The starting design was a 63-residue, two-helix minibinder against the FMN reductase (NADH) RutF from Pseudomonadota.

Target sequence: MSTSSKLQLKTGSSMPRDNSSSEETLGLNRESFRNAMARLGGAVNVVTTDGPAGRGGFTATAVCSVSDTPPTLLVCLNRSASVYDLVKANGKICVNTLSPGQEDIAAIFGGKTPMTERFAVGTWSESRTGVPVLTNAVINFECSIVHSVEMGTHDVLFCRVLAADVDMTAGGLVYFDRRFHGLAASSPA

Starting binder sequence: MSDDDELFEQFLQRQYMQRTVRRLNARFADGSGTEEEFYEAFAADMAEMGEFMAALRAELSSS

Co-folded model of the target and the binder:
Amino acid sequence: MSTSSKLQLKTGSSMPRDNSSSEETLGLNRESFRNAMARLGGAVNVVTTDGPAGRGGFTATAVCSVSDTPPTLLVCLNRSASVYDLVKANGKICVNTLSPGQEDIAAIFGGKTPMTERFAVGTWSESRTGVPVLTNAVINFECSIVHSVEMGTHDVLFCRVLAADVDMTAGGLVYFDRRFHGLAASSPA
Amino acid sequence: MSDDDELFEQFLQRQYMQRTVRRLNARFADGSGTEEEFYEAFAADMAEMGEFMAALRAELSSS
């Protein structure tokens, strides 16, 4: 990890054994590792676009910030996704960070629903650049794509934030244990 | 590829991107580099990660 940030993983890796007499059946295998991964959790976003190539969107959890000067996000986009050509050609997106109660929107945009039908759920407005903006999301980041690099089967999109809208009273939506979980808004301590 | 495989990849993608961003922001903190130099360094790390992900994916699919 300390050099080039590269991870080394192998199925059945030597996890520390409990009390030096651990049983092999509790060791790491493909299924147990994936069950563990399902519990790391992550914020849920729906990334939307519209423009010359048409309207589309996809559910994403691989979103992170680069800098606030200028404000820039990274978004991973699978090159095999049906939305790929739309996003690349339009060059503009909205990253809509979901709130509790928007689980069906996440499921629709992350599943196999045809692109033309996805916007039938949720309420959408339009950004100044013509991109769909989800009503009642926790955050709407209106972005232009300023650069992209390849990472295996995905592109990493550098998304310059042109405008951001944040609902400071909203809770969050997390994907955890293969289910969507609502996080309550800031509660009194 | 299953939903679990995609979730696993997204976790690794987030971790690797975040670590790369932290490292490069520290490297360019004094304003000595250009945006293009940042992109080139980022692309080099992503190329390495892409190779790692492909190898890991092949290993997991064979089990």

All structures and effects on binding described here were computed, and are plausible estimates rather than measurements.

In helix 1, binder F8 and F11 lay against target M37, D4 and D5 paired with target R178 and R34, and Q10 and R14 hydrogen-bonded to the target loop around T61. Helix 2 placed F38, Y39, F42 and M46 on a largely hydrophobic strand surface that included target V66, V149 and F158. This design was the first parent sequence, and any mutant that outranked its parent replaced it.

## Mutant 1: positions 19 and 25

Two helix 1 mutations were combined, R to T at position 19 and N to Y at position 25. R19 had no stable target contact, whereas N25 hydrogen-bonded to the backbone of target V66. The mutant ranked lower and was dropped. Y25 only grazed target V66, S67 and T69. Losing the hydrogen bond may have mattered, but neither mutation was tested alone.

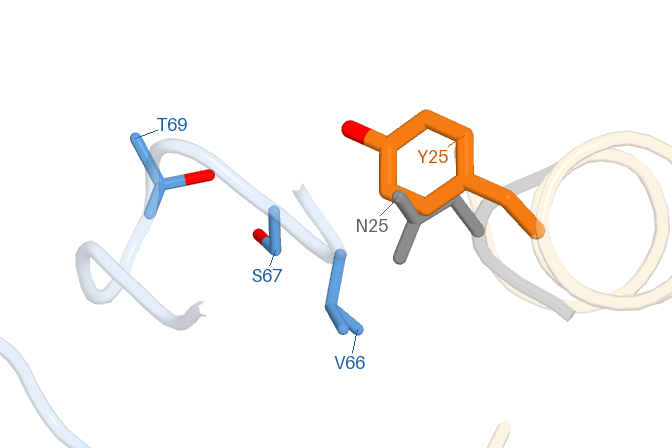
N to Y at position 25 near target V66, S67 and T69, with the old side chain gray, the new one orange and target residues blue. The close-ups each come from a single predicted structure, whose polar contacts are dashed; a bond that most other predictions lack is treated as absent in the text.

## Mutant 2: position 39

In helix 2, Y to L at position 39 replaced a ring resting on target H147 and F158. The ranking was about the same, and the parent sequence was retained. Leucine reached both partners, suggesting that an aliphatic side chain sufficed in this background.

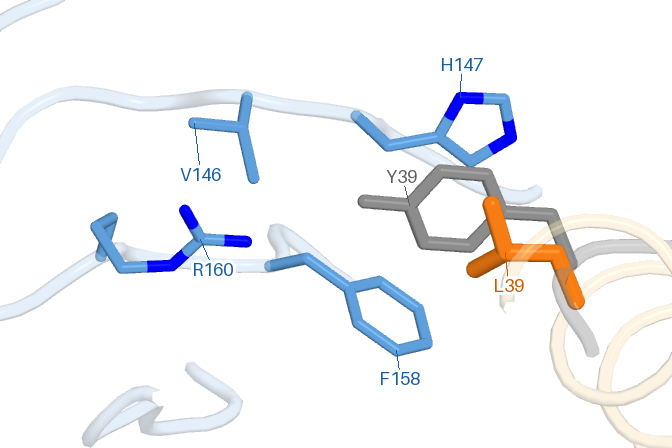
Y to L at position 39, with target V146, H147, F158 and R160.

## Mutant 3: positions 3 and 17

Helix 1 received D to F at position 3 and M to I at position 17. D3 lacked a consistent partner, while M17 touched target A62, C64, L74, C76 and V156. The pair came out ahead in the prediction and was carried forward. F3 nestled against target T59, G110, Y175 and F180, and I17 against target L74 and M151. The new aromatic packing was a plausible source of the gain, although this mutant could not separate the two mutations.

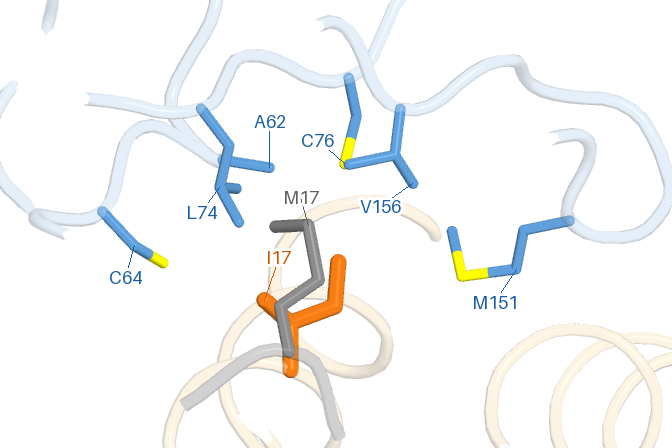
M to I at position 17, with target A62, C64, L74, C76, M151 and V156.

## Mutant 4: position 42

F to I at position 42 altered a helix 2 residue seated on target L74, V149, V156 and F158. Predicted binding was far worse, so phenylalanine stayed. Of those partners, isoleucine kept only F158, probably because it was too short to span the hydrophobic patch.

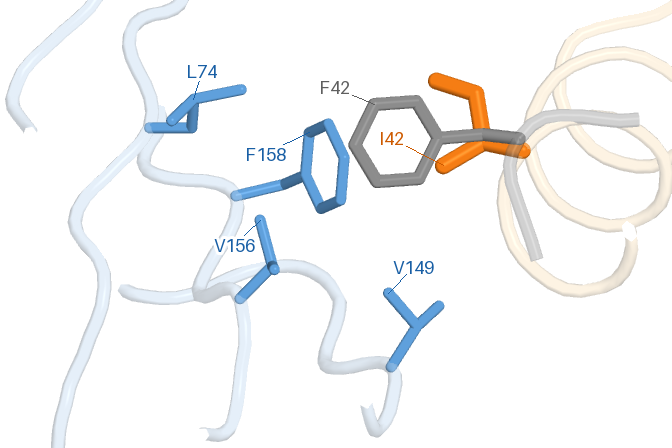
F to I at position 42, with target L74, V149, V156 and F158.

## Mutant 5: position 48

E to P at position 48 replaced a helix 2 glutamate with no lasting target contact. This mutant ranked higher and became the parent sequence. Proline made no stable contact either, but binder E9, Q10 and R57 gained packing with target H154, A60 and T153, respectively. Proline often bends helices and may have adjusted the binder's fit, though no direct contact explained the gain.

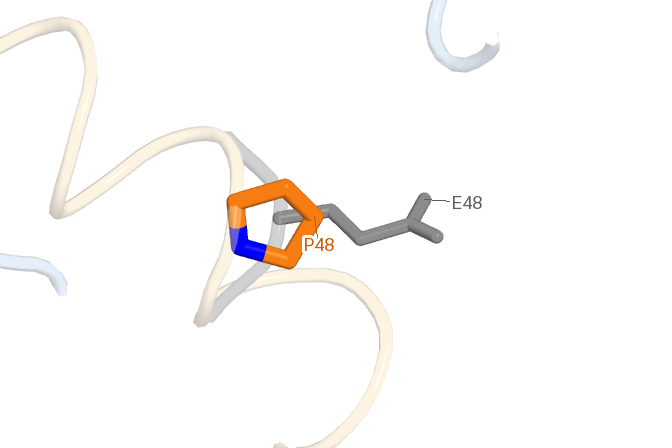
E to P at position 48, with no target residue near enough to be drawn.

## Mutant 6: position 49

M to A at position 49 shortened a helix 2 side chain lying against target M151. The mutant came out behind in the prediction and was not kept. Alanine still touched target M151, but its methyl group presumably buried less hydrophobic surface.

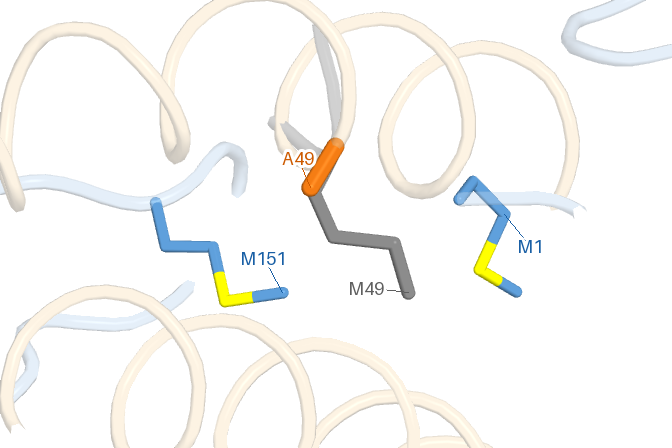
M to A at position 49, with target M1 and M151.

## Mutant 7: position 50

G to Q at position 50 added a side chain where helix 2 skimmed target M151 and G152. The result ranked below the parent sequence, and glycine remained. Glutamine packed against both residues, but binder D4, E9 and F38 lost packing with target R178, H154 and F158, respectively. The added bulk may have nudged the binder out of position.

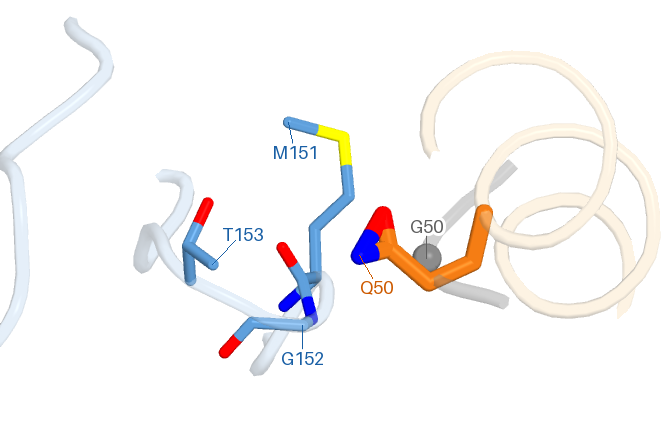
G to Q at position 50, with target M151, G152 and T153.

## Mutant 8: position 53

Further along helix 2, M to S at position 53 changed a residue in marginal contact with target T153. The mutant was predicted to bind worse and was discarded. Serine touched the same residue just as lightly, so the contacts offered little explanation. Its weaker preference for helices may have contributed.

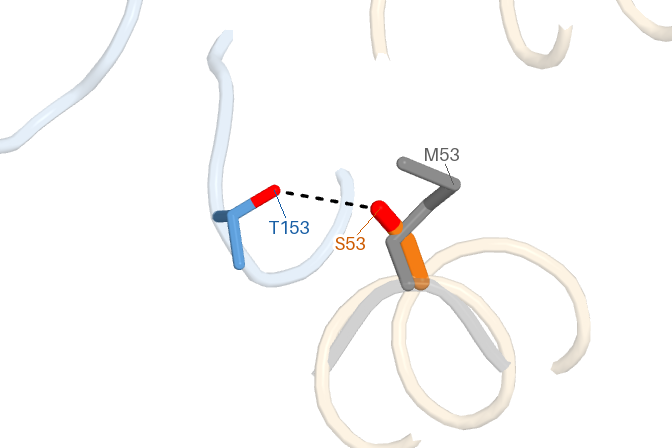
M to S at position 53, with target T153.

## Mutant 9: position 56

L to Y at position 56 enlarged a helix 2 residue that brushed target L9. It ranked lower, leaving the parent sequence unchanged. Tyrosine made only glancing contact with target R34, and the larger ring possibly found no snug site.

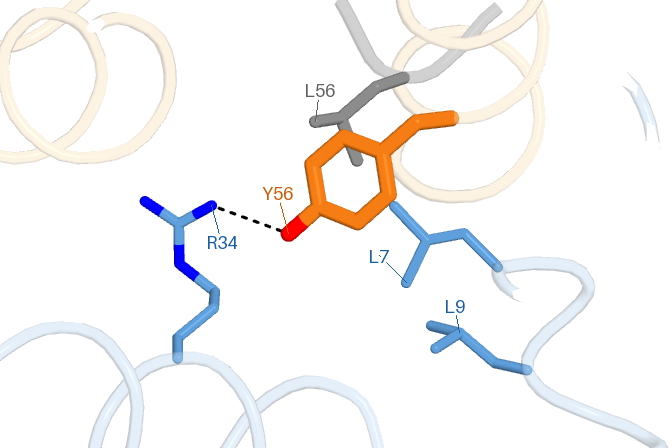
L to Y at position 56, with target L7, L9 and R34.

## Mutant 10: position 3

F to D at position 3 restored the starting residue, removing the ring from target T59, G110, Y175 and F180. The reversion fell behind in the prediction, and F3 was retained. Aspartate scarcely reached target G110 and G111. This single mutation supported a contribution from F3 itself, probably through hydrophobic and aromatic packing.

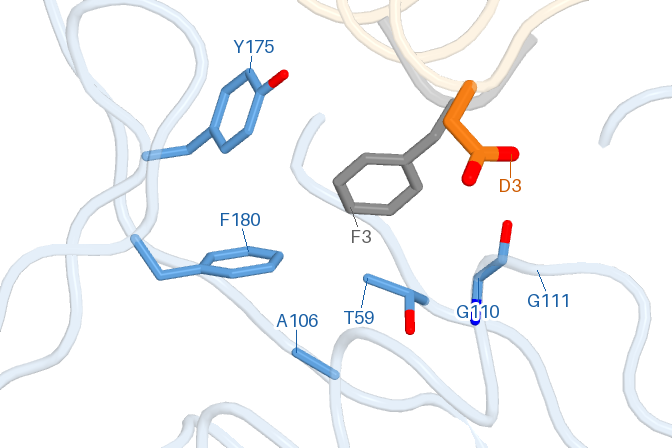
F to D at position 3, with target T59, G110, G111, Y175 and F180.

## Mutant 11: position 10

Q to E at position 10 introduced a charge in helix 1. Q10 touched target A60 and A62 and hydrogen-bonded to the target's T61 side chain and T61 and A62 backbone. The mutant was predicted to bind better and became the parent sequence. Glutamate preserved those hydrogen bonds, and its carboxylate may have accepted them more strongly than the amide had. Elsewhere, binder D4 gained a salt bridge to target R34, and binder L12 and Y16 met target M15 and P16.

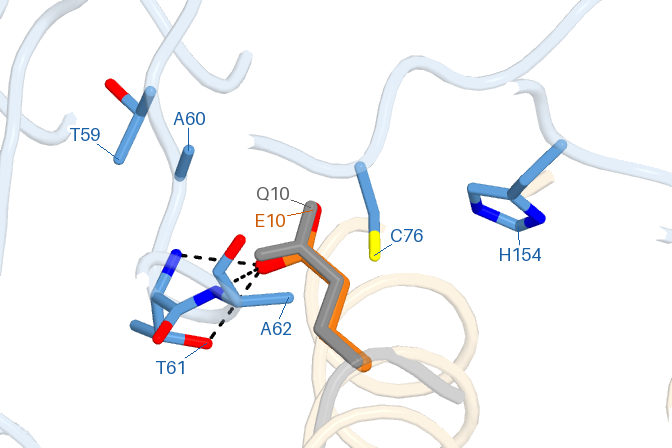
Q to E at position 10, with target residues including A60, T61 and A62.

## Mutant 12: positions 8 and 39

F to D at position 8 was paired with Y to L at position 39. F8 in helix 1 rested on target R34 and M37, and Y39 on target H147 and F158. The combination ranked lower and was set aside. D8 formed salt bridges with target R34 and R178, while L39 kept the tyrosine's partners. The ion pairs may not have repaid the lost hydrophobic packing, but either mutation could have been responsible.

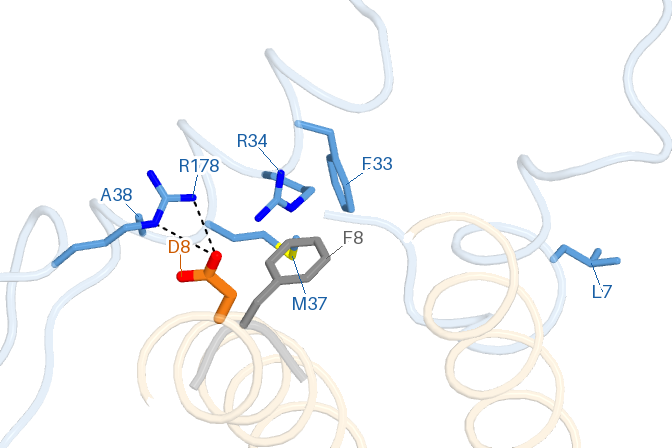
F to D at position 8, with target residues including R34, M37 and R178.

## Mutant 13: position 56

L to V at position 56 trimmed a leucine that by now packed against target L9. The prediction was roughly level with the parent sequence, which was kept. Valine had no persistent target contact, suggesting that this packing mattered little and that the site tolerated a smaller residue more readily than tyrosine.

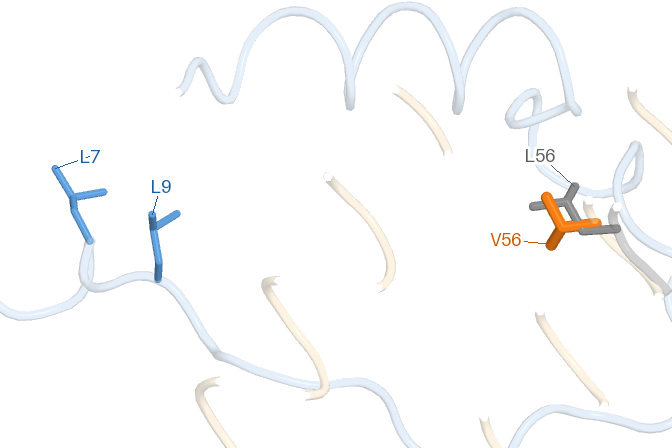
L to V at position 56, with target L7 and L9.

## Mutant 14: position 39

Y to L at position 39 was tested alone in the current parent sequence, where tyrosine still lay on target H147 and F158. This time it came out behind in the prediction and was dropped. Leucine held both contacts, and binder F38 lost its packing on target F158, as in mutant 2. Here, binder A43 also lost target V149, and D4 its salt bridge to target R34. The cost of leucine thus appeared to depend on the surrounding sequence.

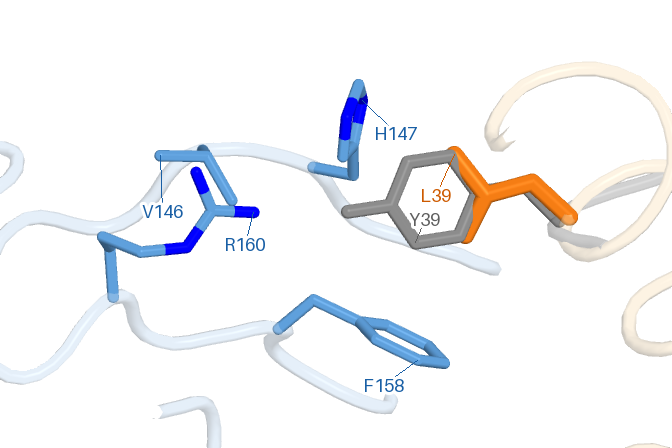
Y to L at position 39, beside target V146, H147, F158 and R160.

## Mutant 15: position 57

R to N at position 57 replaced a helix 2 arginine that hydrogen-bonded to target N78 and S80 and leaned on target T153. The mutant ranked far lower and was rejected. Asparagine lost both hydrogen bonds and only grazed target T153, most likely because it lacked arginine's reach.

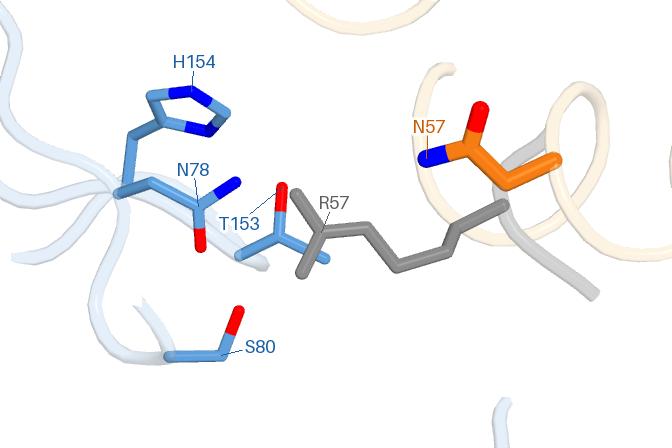
R to N at position 57, with target N78, S80, T153 and H154.

## Final design and target preferences

Mutant 11 was the best design overall and ranked far above the start, with a confidently predicted interface. It carried D to F at position 3, Q to E at position 10, M to I at position 17 and E to P at position 48.

Final binder sequence: MSFDDELFEEFLQRQYIQRTVRRLNARFADGSGTEEEFYEAFAADMAPMGEFMAALRAELSSS

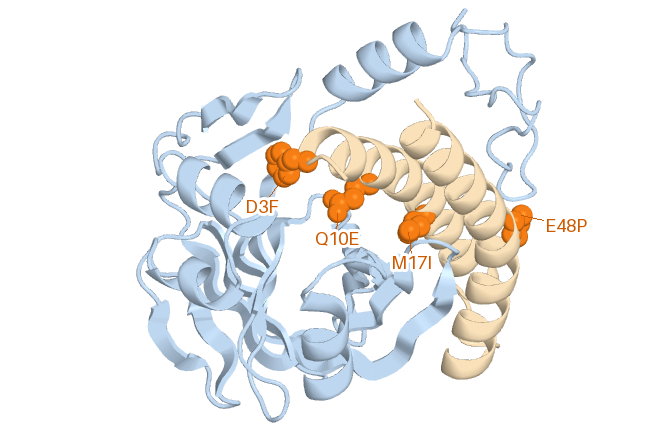
The final complex, with the target pale blue, the binder pale orange and side chains that differ from the start as orange spheres.

In helix 1, the predictions favored an aromatic ring at binder position 3, against target Y175 and F180, and a carboxylate at position 10, facing target T61 and A62. In helix 2, they favored phenylalanine at position 42 to cover the hydrophobic strands and a long hydrogen-bond donor at position 57 to reach target N78 and S80. They also preferred binder P48, M49, G50, M53 and, in the final background, Y39. Binder F8 and I17 supplied hydrophobic contacts, but neither position was tested alone.

The mutations most to be avoided were those that shortened binder F42 or R57. Small replacements at positions 49 and 53 and added bulk at positions 50 and 56 were also predicted to weaken binding.